Designing a minibinder against a serine aminopeptidase S33 domain-containing protein

The target is a serine aminopeptidase S33 domain-containing protein from a Deltaproteobacteria bacterium.

Target sequence: MDRVEFKSGELRLEGSIDWPSGRAPYPSGLIAHPHPLFGGTMDNNVVYALRDALVDSGYLALRFNFRGVGKSQGQYGEIFGEAQDVISAERFLKSLEYVNPEKIVACGYSFGGLAILYAMANGLKPSALILVSPMLPERGLEKDEIIQKILPLKIPTLILAGGKDQFFRPQLYKPLIPENKNLSKLLLQKSADHLWLGLEREIINSVQEFLKTI

Starting binder: MKKYYVEARVGDYYLFGKIREVKFAGKTYLNPVILLKNLSKDDDDDDRERRYSIPPPSTDIEEAKKAMVEVAEHIVREKMGLTLSLEVKEE

Here is the predicted structure of the unmutated complex.
Amino acid sequence: MDRVEFKSGELRLEGSIDWPSGRAPYPSGLIAHPHPLFGGTMDNNVVYALRDALVDSGYLALRFNFRGVGKSQGQYGEIFGEAQDVISAERFLKSLEYVNPEKIVACGYSFGGLAILYAMANGLKPSALILVSPMLPERGLEKDEIIQKILPLKIPTLILAGGKDQFFRPQLYKPLIPENKNLSKLLLQKSADHLWLGLEREIINSVQEFLKTI
Amino acid sequence: MKKYYVEARVGDYYLFGKIREVKFAGKTYLNPVILLKNLSKDDDDDDRERRYSIPPPSTDIEEAKKAMVEVAEHIVREKMGLTLSLEVKEE
């Protein structure tokens, strides 16, 4: 684990890189944490599960704190600032000599998932997308004019949904699934609520299996 | 606001939960958060700590206390294999 900093506009953001075994250049993943105002940080249990799945699969993993979280400068960006932070995290990964710039996966939990979707509407082009219980926009996916610009998704996509999620019904994620079902999966974990507490291994296993197919 | 918290030590694990006051969009939310430490790890070990945030936030202190306790007890069961009843403390 190596601590890093990178720029997002004028802001300095903190993050952490975890190294896989094997030889560079590595495929890599960025991991966007849950809601900044409600205790979300790069030290979240689901964020660590995503890190473990990436590293165990030979991916260099970047966790980072959004603006105004931990030692990251700035303040809550109302999703749009955080979408810029995601774009800046990808740019940082691409700047590393040991990273394959053509193979960068974007991973997000809850709010972090929505931040990635908005980042994709603003030019983020990951090689694959992994969303754990992604937050839905206020008006829903079908009425959000920004997210509609990137649908249907045309990259490999994994969505992990909890069958007991108190906030986001899994059926509402269907618009995020690309038409080519060989590229993408929505997996329901029947006993998972929004926290995934005690089910972090199920996240790891599902993500590892997905990464083998891309 | 009074400070409410929950605390447990079992084996190498230490759990501390508190309720954060969060102001957003003209409202004050009461956001329980839980810190779990593995005391067998060094302070800079990435397995030392895990943090849990309990969405959605509440505006009712009794709901926030209940959610904090329920999640803390769930963490104790999952990480420590124990069923404990935890009490909210005030400071």

All structures here are computed, so every effect on binding is a prediction, not a measurement.

1. Binder Phe24 rests on target Leu37 and Tyr76, and binder Ile75 on target Leu197. Are F24V and I75R likely to reinforce the interaction? Prediction: no, they likely undermine it. No reliable pose emerges. Shrinking one hydrophobic side chain and charging another may weaken both contacts. The starting binder remains the working design.

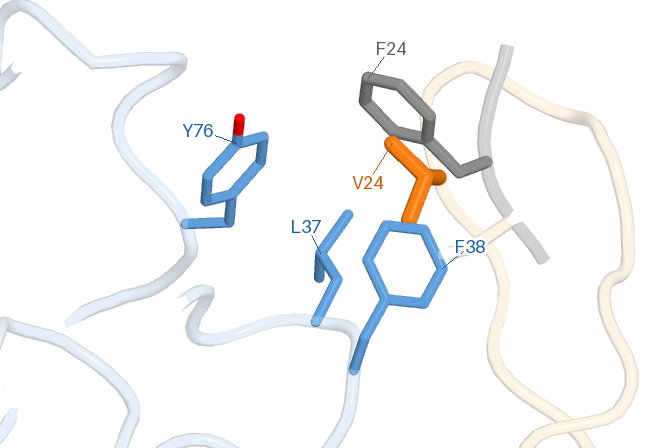
F24V overlaid on the earlier pose near target Leu37, Phe38 and Tyr76, with the old side chain gray, the new one orange and target residues blue. Only one of the repeated predictions is pictured each time, with dashes for its possible hydrogen bonds; the text follows the consensus of the predictions, so the two can differ.

2. Binder Arg20 hydrogen-bonds to the backbone of target Leu37, and binder Pro57 lies against target Phe38. Which binds more tightly, the R20P/P57Q variant or the working design? Prediction: they look equivalent, so the working design stays. Neither new residue holds a steady contact, but new hydrogen bonds to the backbone of target Phe38 and Asn45 may compensate.

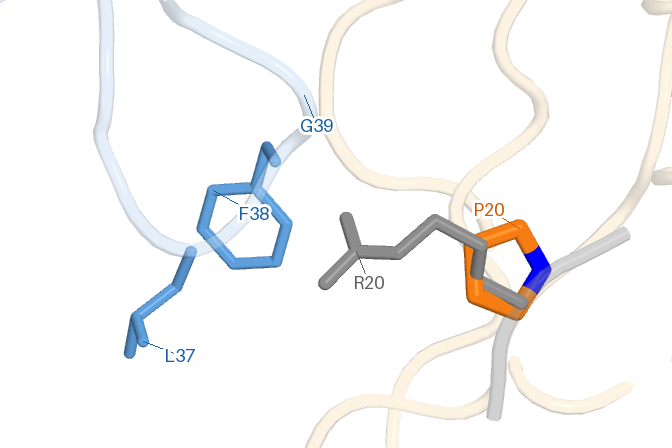
R20P beside target Leu37, Phe38 and Gly39.

3. Binder Val33 grazes target Gly39, while binder Ile75 meets target Leu197. Should V33M with I75F count as a gain of binding? Prediction: no, it loses binding and is dropped. The complex cannot be modelled with confidence. Both side chains grow, so crowding is possible.

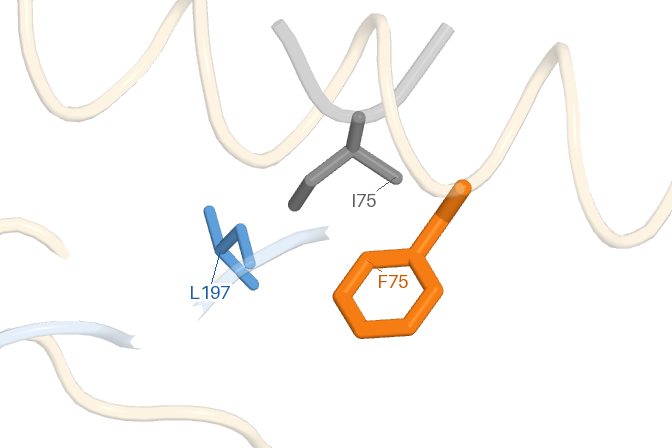
I75F beside target Leu197.

4. Binder Phe24 touches target Leu37 and Tyr76, while binder Pro55 and Pro57 touch target His194 and Phe38, respectively. Do F24W, P55D and P57V make the binder stickier? Prediction: no, likely less sticky. The pose is uncertain, and the variant is discarded. Charge at 55 may suit this largely nonpolar patch poorly, though any of the three could be responsible.

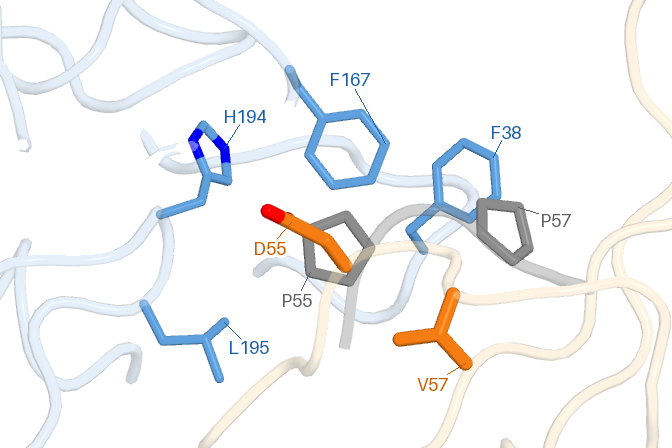
P55D and P57V near target Phe38, Phe167, His194 and Leu195.

5. Binder Val33 brushes target Gly39, and binder Pro56 sits on target Phe167. Are V33I and P56L likely to strengthen the interaction? Prediction: no, they likely leave it as is, and neither is kept. Ile33 has no steady contact, and Leu56 only skims target Phe38. A new salt bridge from binder Asp46 to target Arg63 may offset the lost packing.

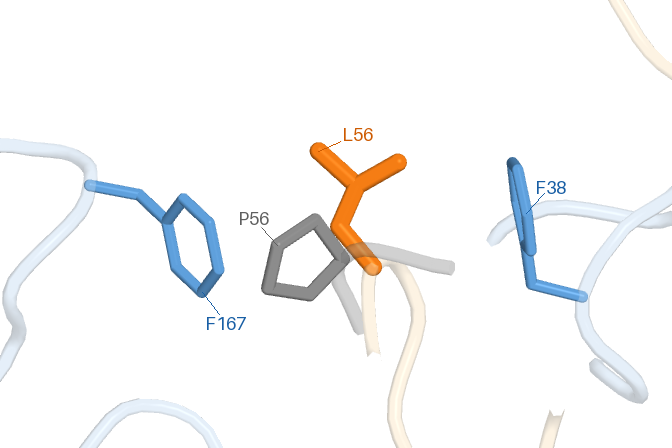
P56L near target Phe38 and Phe167.

6. Binder Asp46 forms a salt bridge with target Arg51 near the like-charged target Asp18, and binder Pro55 contacts target His194. Which binds more tightly, D46E/P55S or the working design? Prediction: the working design, by a wide margin. The variant has no dependable pose. Since glutamate preserves the charge, losing a nonpolar side chain at 55 is a plausible but unproven cause.

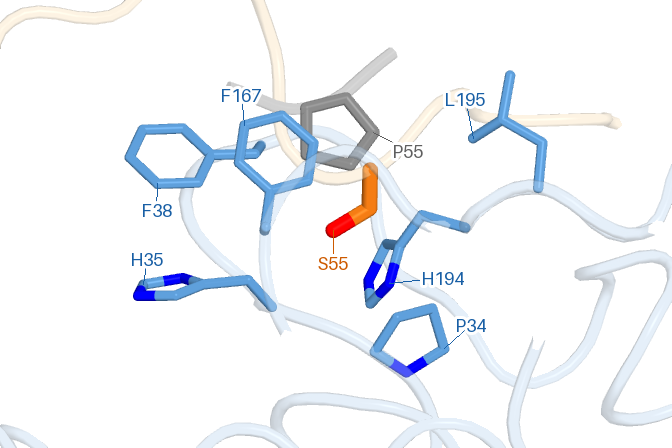
P55S among target Pro34, His35, Phe38, Phe167, His194 and Leu195.

7. Binder Asn31 leans on target Phe38, and binder Val71 on target Leu195. Is N31S with V71T a gain-of-binding variant? Prediction: yes, it gains binding and becomes the working design. Ser31 just reaches target Phe38, and Thr71 lightly touches target Leu195 and Leu197. These fainter contacts do not explain the gain.

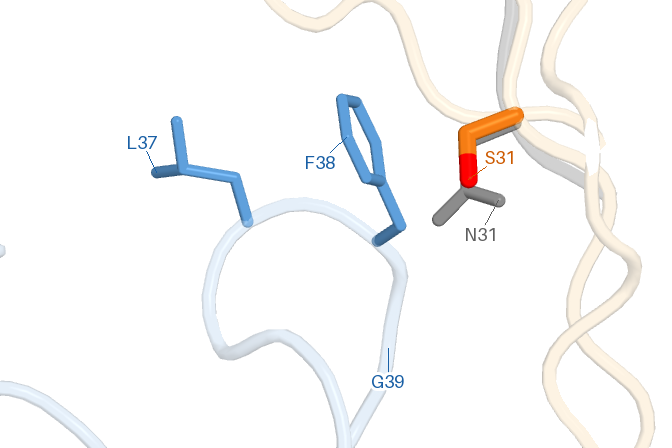
N31S beside target Leu37, Phe38 and Gly39.

8. Binder Phe24 covers target Leu37 and Tyr76, and binder His74 meets target Leu197. Are F24L and H74Y likely to make the binder stickier? Prediction: no, less sticky, so both are left behind. Tyr74 hydrogen-bonds to the backbone of target Leu197 and also touches Gly198, but Leu24 merely grazes target Leu37. Losing the ring at 24 may outweigh the added bond.

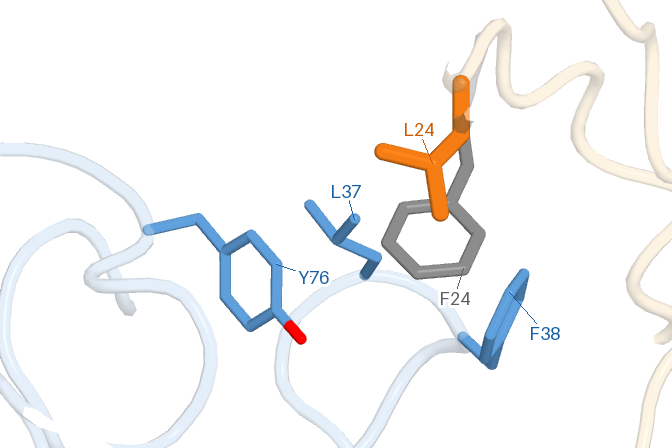
F24L near target Leu37, Phe38 and Tyr76.

9. Binder Ala25 has no steady contact, while binder Pro55 now touches target His194 and Leu195. Do A25E and P55I reinforce the interaction? Prediction: yes, likely so, and both carry forward. Ile55 packs against target Leu195, binder Ser53 hydrogen-bonds to target Asn44, and binder Ile54 reaches target Pro34 and His35. Better seating of this loop may outweigh Glu25's proximity to the like-charged target Glu138.

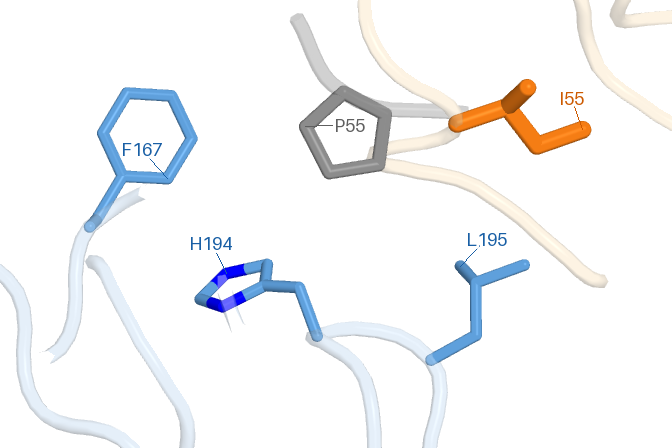
P55I near target Phe167, His194 and Leu195.

10. Binder Asp46 pairs with target Arg51 and lies near target Asp18 and Tyr48. Binder Arg51 touches target Thr41 and makes backbone hydrogen bonds with target Asp43 and Asn45, while binder Glu78 meets target Gly198. Which binds more tightly, D46P/R51V/E78L or the working design? Prediction: the variant, which takes over. Pro46 trades the salt bridge for packing against target Arg51, Val51 keeps both backbone bonds, and Leu78 covers target Leu197 and Gly198. Added hydrophobic contact and fewer like-charge encounters may both help.

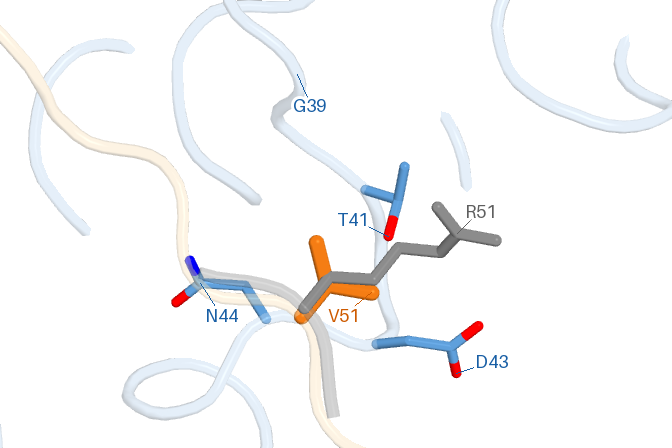
R51V beside target Gly39, Thr41, Asp43 and Asn44.

11. Binder Pro57 rests on target Phe38, and binder His74 on target Leu197. Does P57L with H74M gain binding? Prediction: no, binding is neutral, and neither is adopted. Met74 still meets target Leu197. Leu57 turns to target Phe167 while binder Pro56 moves from Phe167 to Phe38, apparently an even exchange.

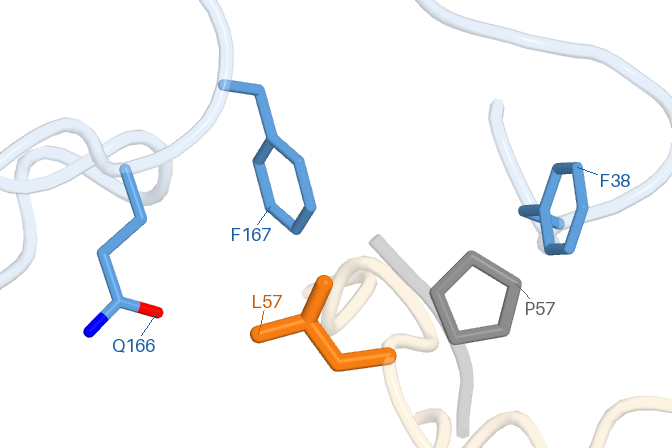
P57L near target Phe38, Gln166 and Phe167.

12. Binder Arg50 lies against target Tyr48, binder Ser53 hydrogen-bonds to the backbone of target Gly39, and binder Lys89 has no steady contact. Do R50P, S53I and K89I make the binder stickier? Prediction: no, likely unchanged, so the working design stands. The pose shifts, with Pro50's backbone hydrogen-bonding to target Tyr48, Ile53 touching target Asn45 and Leu195, and Ile89 staying clear. Binder Ser31 loses target Phe38, perhaps cancelling the gains.

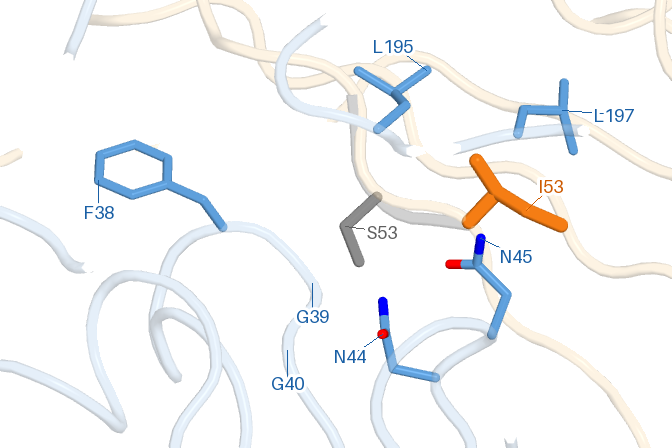
S53I among target Phe38, Gly39, Gly40, Asn44, Asn45, Leu195 and Leu197.

13. Binder Tyr52 spans target Asn45, Leu195 and Leu197, and binder Ile55 now touches target His194. Are Y52D and I55T likely to reinforce the interaction? Prediction: no, they severely undermine it and are rejected. No trustworthy pose is found. Small polar side chains probably cover this leucine-rich surface poorly, and burying aspartate is generally costly.

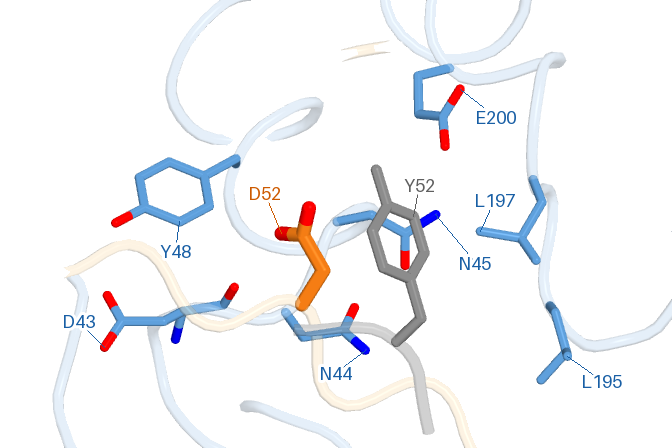
Y52D among target Asp43, Asn44, Asn45, Tyr48, Leu195, Leu197 and Glu200.

14. Binder Val22 contacts target Leu37 and Phe38, and binder His74 contacts target Leu197. Which binds more tightly, V22I/H74I or the working design? Prediction: the working design, which is retained. Ile74 keeps target Leu197, but Ile22 loses target Leu37 and binder Leu78 loses target Gly198. Shape may matter here more than added hydrophobicity.

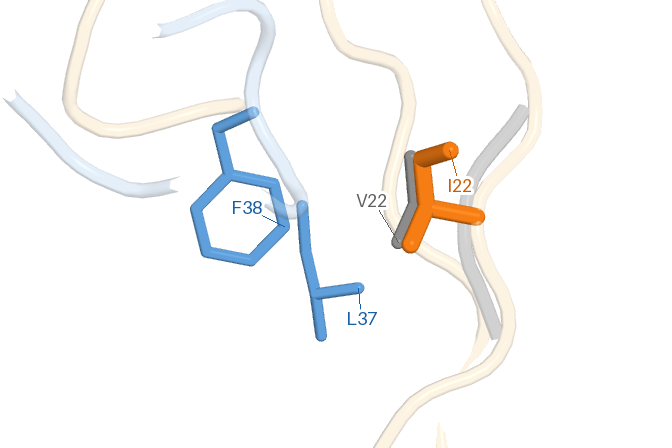
V22I beside target Leu37 and Phe38.

15. Binder Asp44 skims target Met1, and binder Ser53 hydrogen-bonds to the backbone of target Gly39. Is D44E with S53D a gain-of-binding variant? Prediction: no, it loses binding and is set aside. Glu44 remains peripheral, while Asp53 touches target Gly39 and hydrogen-bonds to target Asn44. That bond may not repay the cost of moving a charge out of water.

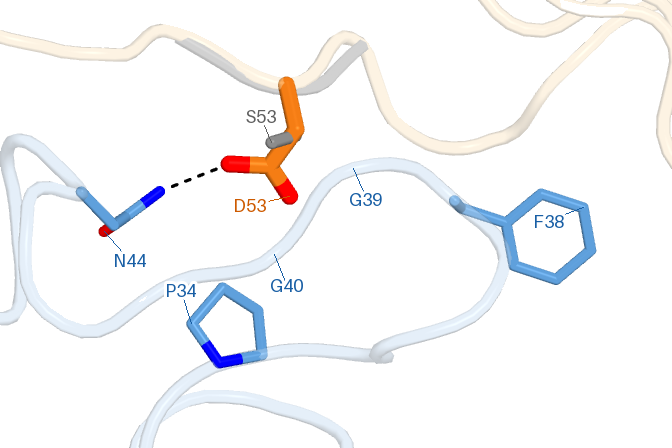
S53D among target Pro34, Phe38, Gly39, Gly40 and Asn44.

16. Binder Arg20 hydrogen-bonds to the backbone of target Leu37, and binder Tyr52 touches target Asn45, Leu195 and Leu197. Do R20I and Y52W make the binder stickier? Prediction: no, likely less sticky, and neither is kept. Ile20 swaps the bond for contact with target Phe38, and Trp52 loses target Leu195. Since variant 2 tolerates losing Arg20, the larger ring is the likelier cause.

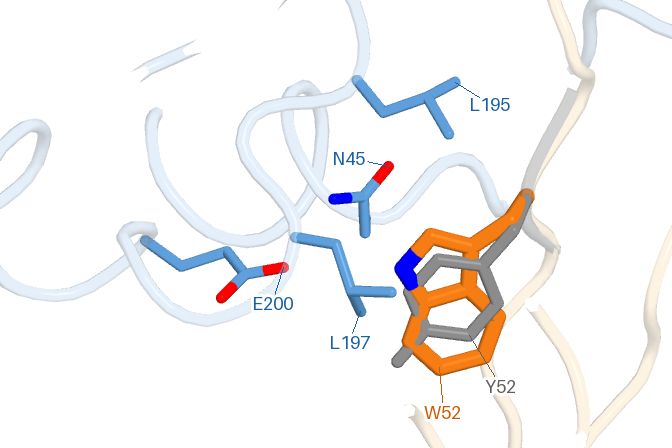
Y52W near target Asn45, Leu195, Leu197 and Glu200.

17. Binder Ile54 now has no steady contact, and binder His74 rests on target Leu197. Are I54A and H74K likely to reinforce the interaction? Prediction: yes, and both join the working design. Ala54 settles against target His194 and Leu195, while Lys74 keeps target Leu197. A smaller side chain may let the loop sit closer, though neither mutation is tested alone.

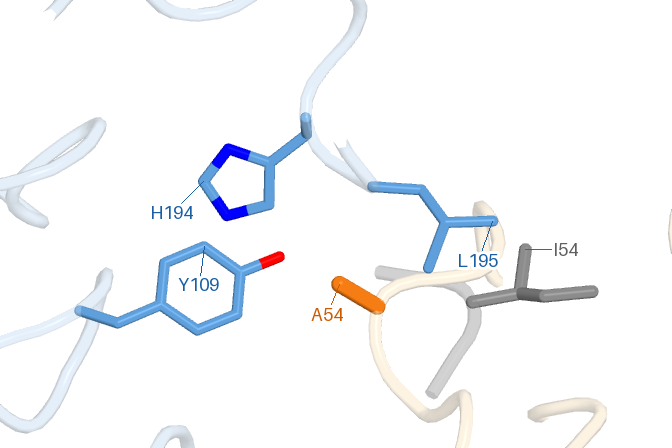
I54A near target Tyr109, His194 and Leu195.

The best design combines A25E, N31S, D46P, R51V, I54A, P55I, V71T, H74K and E78L. It has a confidently modelled interface and is predicted to bind far better than the starting binder.

Final binder: MKKYYVEARVGDYYLFGKIREVKFEGKTYLSPVILLKNLSKDDDDPDRERVYSAIPPSTDIEEAKKAMVETAEKIVRLKMGLTLSLEVKEE

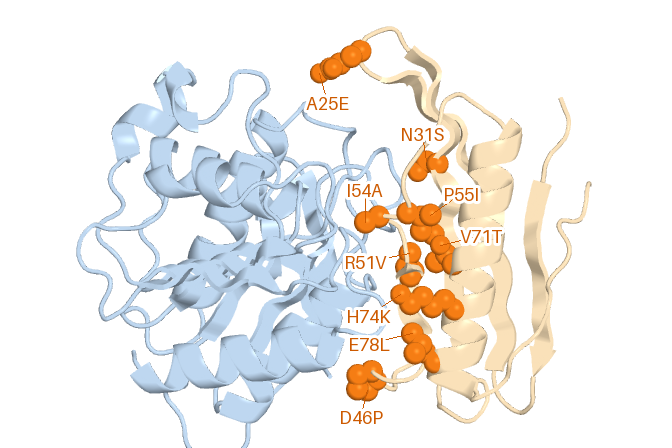
The final complex, with the target pale blue, the binder pale orange and side chains that differ from the start as orange spheres.

What does this target want from a binder? The predictions favor covering two hydrophobic patches, with backbone hydrogen bonds between them. Around target Leu37 and Phe38, they favor valine at binder position 22, phenylalanine at 24, tyrosine at 29 and serine at 31. Binder position 51 pairs with the backbone of target Asp43 and Asn45 and needs no charge, while a small, neutral serine at 53 hydrogen-bonds to target Asn44.

Around target His194, Leu195 and Leu197, the predictions favor tyrosine at binder position 52, alanine at 54, lysine at 74, isoleucine at 75 and leucine at 78. Position 55 fares best with isoleucine, although it has no steady contact in the final model. Binder positions 56 and 57 appear more forgiving.

The predictions argue against polar side chains at binder position 55, aspartate at 53, and replacing Phe24, Tyr52 or Ile75. Because every variant combines mutations, these preferences remain inferences.